The target is a DUF4864 domain-containing protein from a Verrucomicrobiota bacterium. Its binding site spans a helical region, the face of several strands and the adjoining loops, and combines nonpolar patches with charged side chains.

Target sequence: MCLVYLVRTLLFLVPAWTSNVGLAQLADLAPRPELSPEQVVEYQVTAFQHNDEPQSDAGIERAFRFASPSNREMTGPLAHFVQIVKSPLYSPMLNNRSSSIVGAQVRDDQAKITVKVVAADGRRVIYVFALSKQTEGEFNNCWMTDAVAPLEVKDDNSDQGMTI

Starting minibinder, 82 residues: MSKFFSLLVYYADGNDDGIDGEEILAILDNAEKEEKRLEEYFKKLIEFLKEKGEDVDLEKLKKFFENQFKLLRSIIEDLKSL

Predicted complex (target, then binder):
Amino acid sequence: MCLVYLVRTLLFLVPAWTSNVGLAQLADLAPRPELSPEQVVEYQVTAFQHNDEPQSDAGIERAFRFASPSNREMTGPLAHFVQIVKSPLYSPMLNNRSSSIVGAQVRDDQAKITVKVVAADGRRVIYVFALSKQTEGEFNNCWMTDAVAPLEVKDDNSDQGMTI
Amino acid sequence: MSKFFSLLVYYADGNDDGIDGEEILAILDNAEKEEKRLEEYFKKLIEFLKEKGEDVDLEKLKKFFENQFKLLRSIIEDLKSL
């Protein structure tokens, strides 16, 4: 079975366009069964990276589309979710310098995706996204985010300033 | 070794972007401080939302943050088992 490069088979389906994921494509993204848990996390972190494009907090709105129904019940409506993301817990993701997925655990309908983020101010923070595949309703078979836990890594540029 | 850490190492095998041993040690070295810091931020966020007069369900918000703390503790315990 030659499924080692399932991406190669998908290249016939999305050949030249996978290398050109733009901000307009991110603006149109919504949960779909075809998205892997890694892709769902990448889209959310990319949305946060471009938070104010095309307008203020557009990235937070794009990321909120992937919040699971149970998550939305606790953190919604969008205006409330914006305040949560702008808190010191999550604001390092907003307008970040860079991010990368550094770990993934996918088991049945549960996933943990680990992201290393370099914030705009240079702080390094590890975020673990906990996701579940929905089993009913509008988002059936879609991976969606249930929780995000920050783990701060020591920052090179904060030797003297504990809060900066 | 925890399943979480094993997956981190596996994912990084073909890439230099993984989380390394020095980063793991730094996280563990700060773990208790980070939990306390997160609790303080959580309390401040709740107070901030109440002072703005936002009509939020504080019990649901507290449950949301409790889920974040559970996830954080699970990860720290996994890392300590290395």

Every verdict on binding, like every structure described here, comes from prediction rather than measurement. Initially, binder helix 2 runs past target V153, L89 and H80, while helix 3 reaches from target M74 to V128. Each round modifies the current lead, meaning the best design so far.

With L45W and F64L in round 1, the binder is predicted to bind less tightly. In the current lead, L45 rests against target I84, and F64 against target M74 and T75. The variant cannot be placed reliably on the target. Added bulk at 45 or the lost ring at 64 could spoil the fit, and neither replacement is kept.

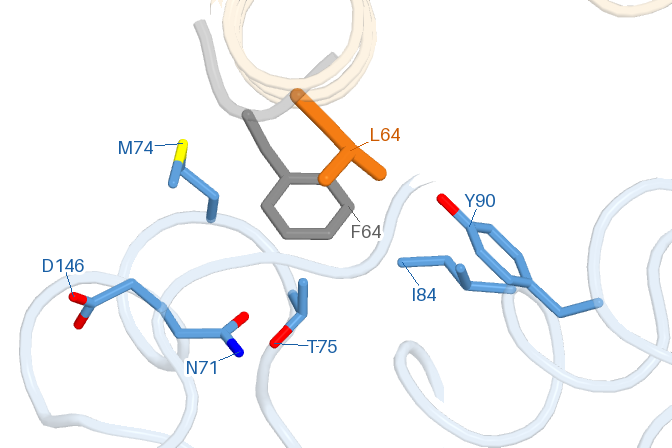
F64L is shown with target N71, M74, T75, I84 and Y90, with the old side chain gray, the new one orange and target residues blue. Each close-up shows one of several predicted models, with close polar atoms joined by dashes; some don't hold up in repeat predictions, and the text doesn't count them.

The computed reading of K60Y in round 2 is a probable loss of affinity. Binder K60, in helix 3, lies against target E73, whereas the tyrosine variant has no dependable binding position. A flexible, positive side chain plausibly suits this acidic neighbor better than an aromatic ring, and lysine stays.

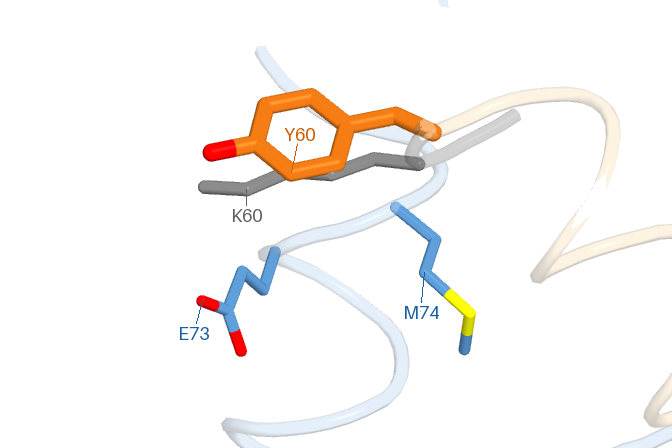
K60Y is shown beside target E73 and M74.

In round 3, prediction places L38P with L71M below the current lead. Binder L38 touches target L89 and P150, and L71 sits among target K112, A130 and A147 to A149. No trustworthy complex emerges, and the pair is dropped. Proline may disrupt helix 2, although its effect cannot be separated from that of methionine.

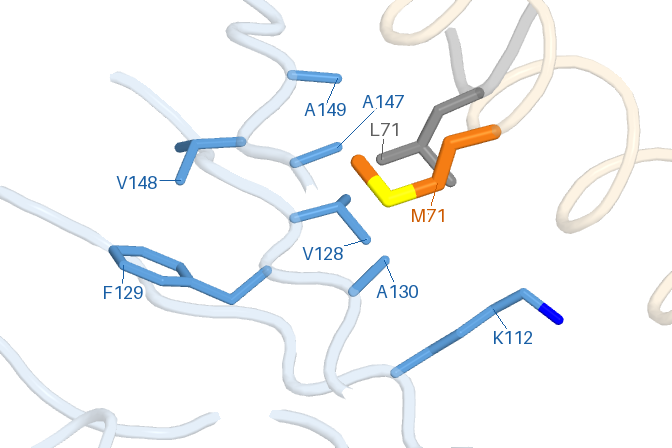
L71M is shown among target K112, V128 to A130 and A147 to A149.

With E22K and I75V in round 4, the binder is expected to bind more tightly. Position 22, in helix 2, makes no lasting contact with either side chain. In helix 3, valine retains isoleucine's contact with target V128 but loses L151. The hydrogen bond from binder G18 to target K116 also disappears, as does the contact of binder I27 with target V153. These losses do not explain the gain, but both replacements are carried forward.

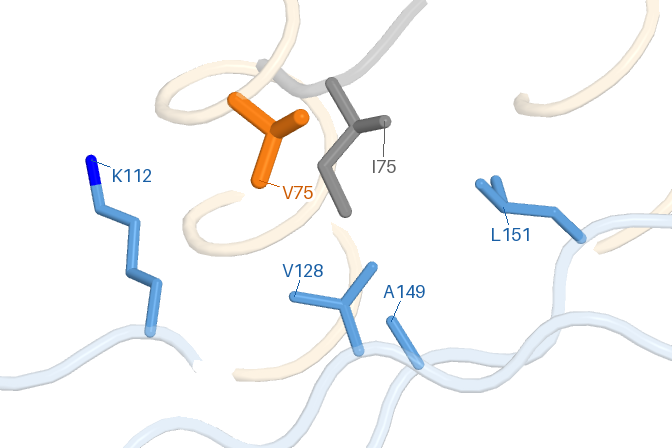
I75V is shown with target K112, V128, A149 and L151.

For I19F and K52Q in round 5, the prediction is a probable gain in affinity. Binder loop residue I19 has no consistent partner in the current lead, whereas F19 reaches target I126 and V153. Position 52 touches target Q83 before and after, while binder F48 gains contact with target Q83, and binder L49 with target I84. The larger ring may help by reaching nonpolar surface, though its contribution is not isolated. This variant becomes the current lead.

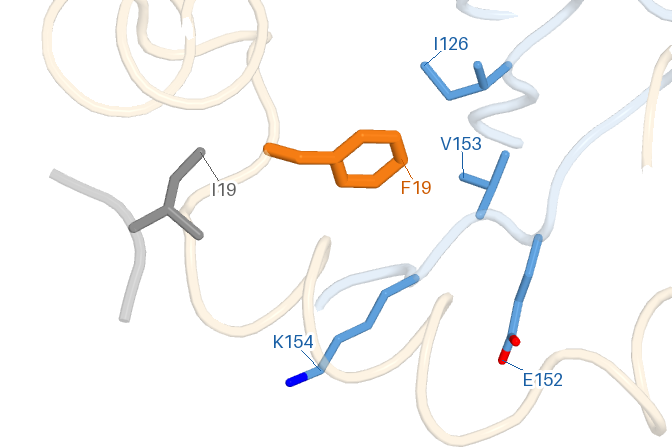
I19F is shown near target I126 and E152 to K154, with the old binder laid onto the new pose.

Round 6 introduces E23Y and F48R, and predicted binding falls far below the current lead. Binder E23 has no stable contact at this stage, but F48, also in helix 2, covers target Q83, K86, S87 and P88. The variant finds no convincing position and is discarded. Arginine may sacrifice aromatic packing while bringing a like charge toward target K86.

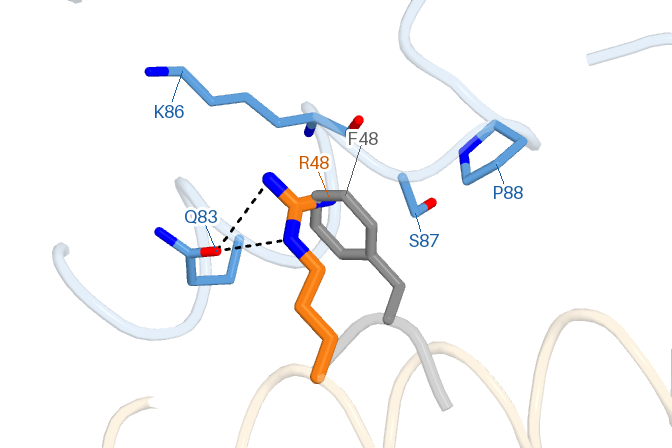
F48R is shown with target Q83, K86, S87 and P88.

With D16N and F19Q in round 7, modelled binding is weaker. Binder D16 only grazes target K116, while F19 lies on target I126 and V153. Neither new amide holds a contact, and the binder shifts. Loss of the ring's nonpolar surface is a plausible cause, and the current lead stands.

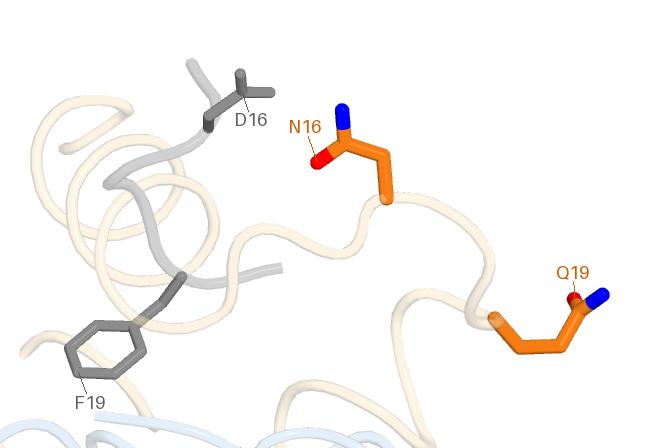
F19Q and D16N are shown with the old binder laid onto the new pose and no target residue close enough to draw.

F48N and L49N, in round 8, give a predicted loss of affinity. Binder F48 spans target Q83 and K86 to P88, and L49 meets target H80, Q83 and I84. Neither asparagine keeps these contacts. The binder moves, making some new contacts elsewhere, but its L45 leaves target I84 and its Q52 leaves target Q83. Short polar side chains seem unable to secure this end of helix 2, and the pair is rejected.

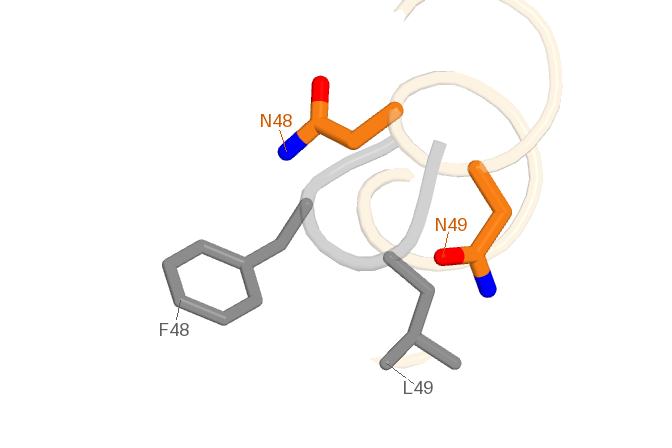
F48N and L49N are shown with the old binder superposed on the new pose and no target residue within drawing range.

In round 9, computation places K63R above the current lead. In helix 3, lysine touches target M74; arginine preserves that contact and adds a salt bridge to target E73. Its longer reach and broad charged group probably make the acid easier to engage. The gain belongs to this replacement alone, and it is retained.

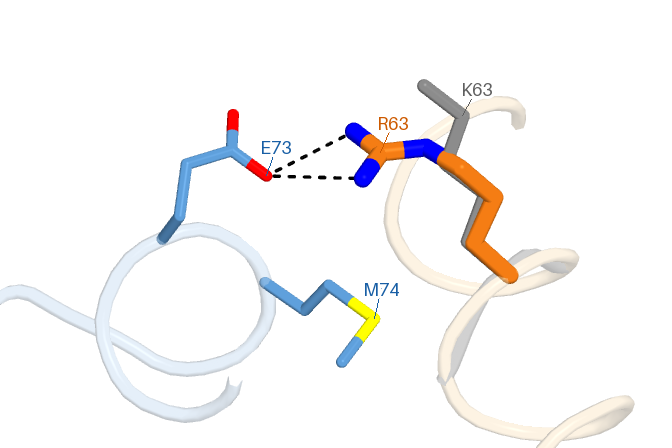
K63R is shown beside target E73 and M74.

With E54Q and Q68N in round 10, the binder is predicted to bind much less tightly. Binder loop position 54 keeps its contact with target Q83 but loses its hydrogen bond to target H80. Binder Q68 rests on target A147 and hydrogen bonds to the backbone of target V148, whereas the shorter asparagine bonds to target Y90 and touches A149. The binder shifts, separating its Y41 from target P88 and its L49 from target H80. Either original hydrogen bond may help align the helices, and both residues stay.

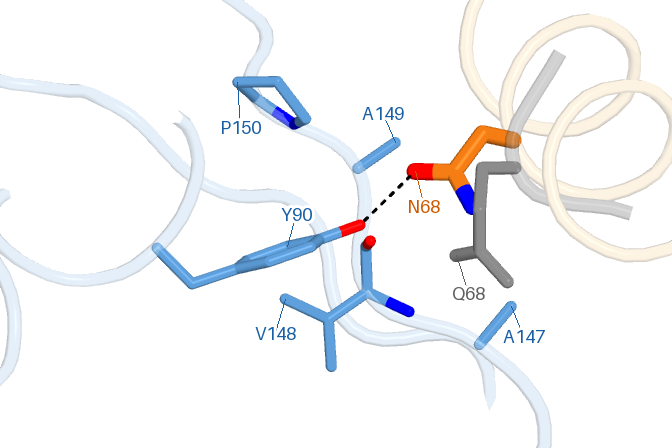
Q68N is shown with target Y90 and A147 to P150.

The computed reading of S6P and F48L in round 11 is a large loss of affinity. Binder position 6 only brushes the target around Q105 in either form. Leucine at 48 holds none of the ring's contacts, and the displaced binder loses packing from L45 and L49. Hydrophobicity alone may be insufficient at 48, but proline could also distort helix 1. Neither replacement is adopted.

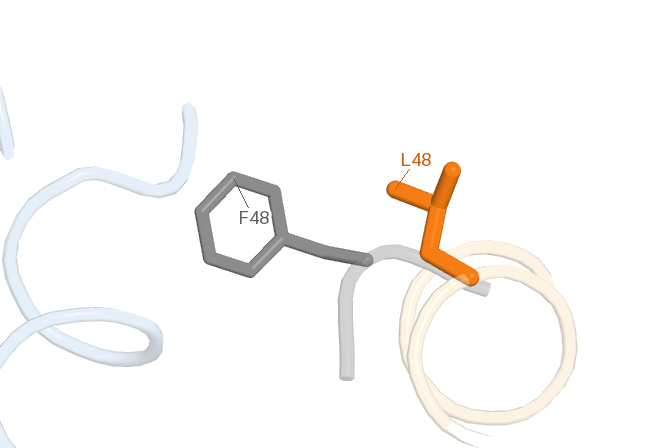
F48L is shown with the old binder laid onto the new pose and no target residue near enough to include.

Prediction puts L71K, in round 12, far below the current lead. Binder L71 occupies a patch formed by target K112, V128, A130 and A147 to A149, and with lysine no credible complex forms. The likely cost is burying a charge on largely nonpolar surface beside another lysine. Leucine is retained.

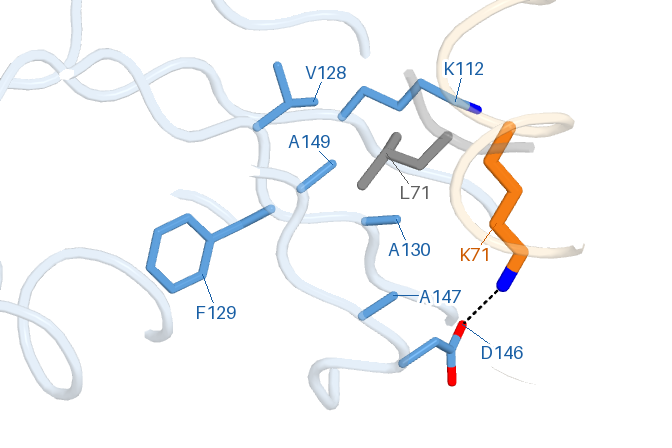
L71K is shown among target K112, V128 to A130, D146, A147 and A149.

With E23K and Y41K in round 13, binding is expected to weaken. In the current lead, E23 forms salt bridges with target K116 and R124 and touches V153, all of which lysine loses. Binder Y41 covers target P88 and L89, while K41 keeps only the latter. The binder shifts, and its F19 and I27 lose packing. Charge repulsion and removal of the ring could each contribute, and the pair is set aside.

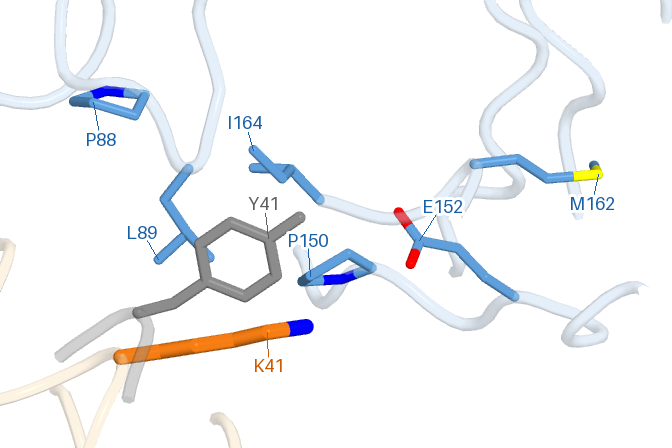
Y41K is shown with target P88, L89, P150 and E152.

For E23V and L72Y in round 14, the prediction is a large drop in affinity. Valine gives up the salt bridges and merely skims target I126, while tyrosine, like leucine, meets target L151. Binder F19 loses target V102 and I126, and binder E34 loses its hydrogen bond to the backbone of target E152. A short branched residue at 23 or a poorly accommodated hydroxyl at 72 might be responsible. The current lead is unchanged.

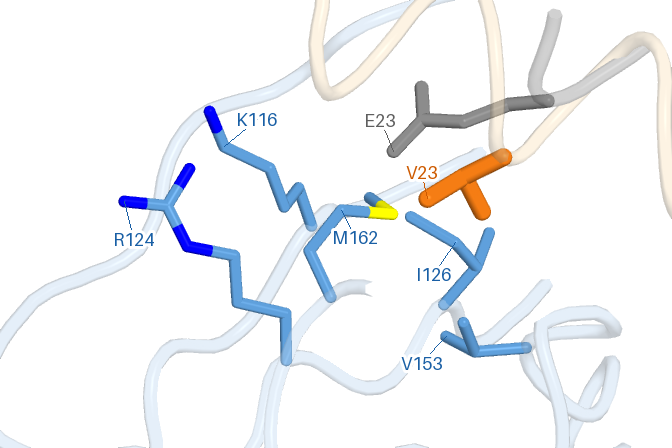
E23V is shown with target K116, R124, I126 and V153.

In round 15, E23Q with L72F ranks above the current lead in predicted binding. Glutamine exchanges the salt bridges for packing against target I126 and a hydrogen bond to target E152. Phenylalanine keeps the contact with target L151, offering a ring without tyrosine's hydroxyl. Binder R37 gains a salt bridge to target D155, although binder I27 leaves target L151 and binder E34 loses its hydrogen bond. Both replacements are carried forward.

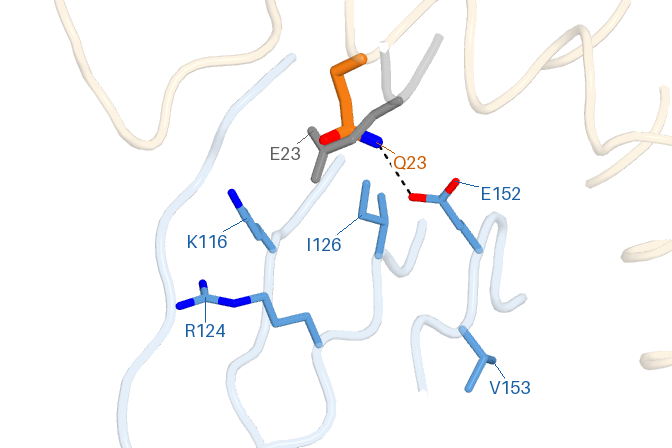
E23Q is shown with target K116, R124, I126, E152 and V153.

With F4Y and Q23E in round 16, the binder is modelled as binding about equally tightly. Position 4, in helix 1, has no persistent contact either way. Glutamate at 23 trades the glutamine contacts for a salt bridge to target K116. The two residues thus seem comparable, which points indirectly to F72 as the source of the preceding gain. The current lead stays.

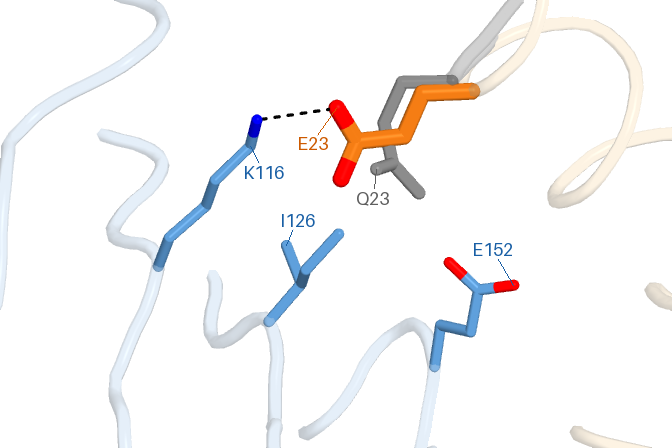
Q23E is shown with target K116, I126 and E152.

F4Y and L8F, in round 17, probably make no real difference to predicted affinity. Binder position 4 again lacks a steady partner, while F8 reaches target V102 and G103, which leucine does not. Extra contact from helix 1 apparently need not improve the interface, and the pair is not kept.

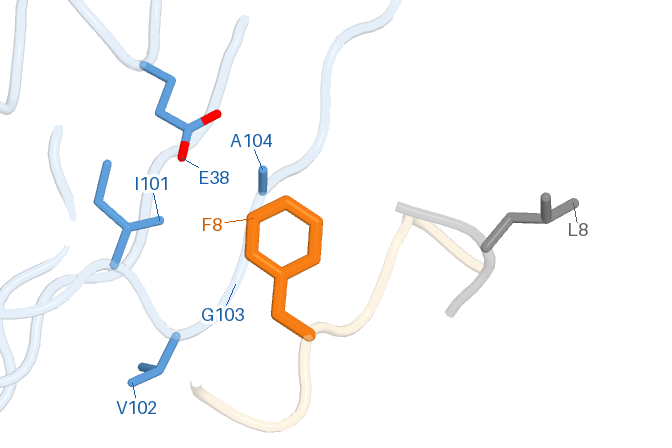
L8F is shown near target E38 and I101 to A104, with the old binder laid onto the new pose.

The best design overall comes from round 15 and carries I19F, E22K, E23Q, K52Q, K63R, L72F and I75V. Its predicted binding is far better than that of the starting design, and its interface is modelled with confidence.

Final sequence: MSKFFSLLVYYADGNDDGFDGKQILAILDNAEKEEKRLEEYFKKLIEFLKEQGEDVDLEKLKRFFENQFKLFRSVIEDLKSL

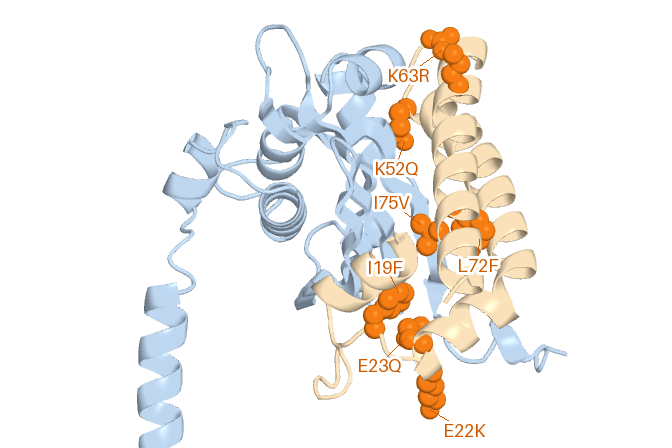
The final complex is shown with the target pale blue, the binder pale orange and side chains that differ from the start as orange spheres.

The predictions favor a binder whose helices 2 and 3 present a broad nonpolar face. Binder L71 belongs on the patch around target A130 and A147, with F72 on target L151 and V75 on target V128. Along helix 2, the favored designs keep aromatic Y41 and F48, together with L45 and L49, over the target stretch from H80 to L89. Rings are also favored at binder 64, against target M74 and T75, and at binder 19, which finally rests on target V102 and T114. Most of these preferences are inferred from paired replacements.

Around that face, the predictions favor polar side chains of suitable reach: binder Q68 for the backbone of target V148, binder E54 for target H80, and glutamine or glutamate at binder 23. Single replacements support binder K60 and R63 near target E73 and M74, although the arginine's salt bridge is absent from the final model. The clearest thing to avoid is lysine at binder 71. With less certainty, the predictions also discourage prolines within helices, a shorter amide at binder 68, and smaller or charged residues in place of the interface rings.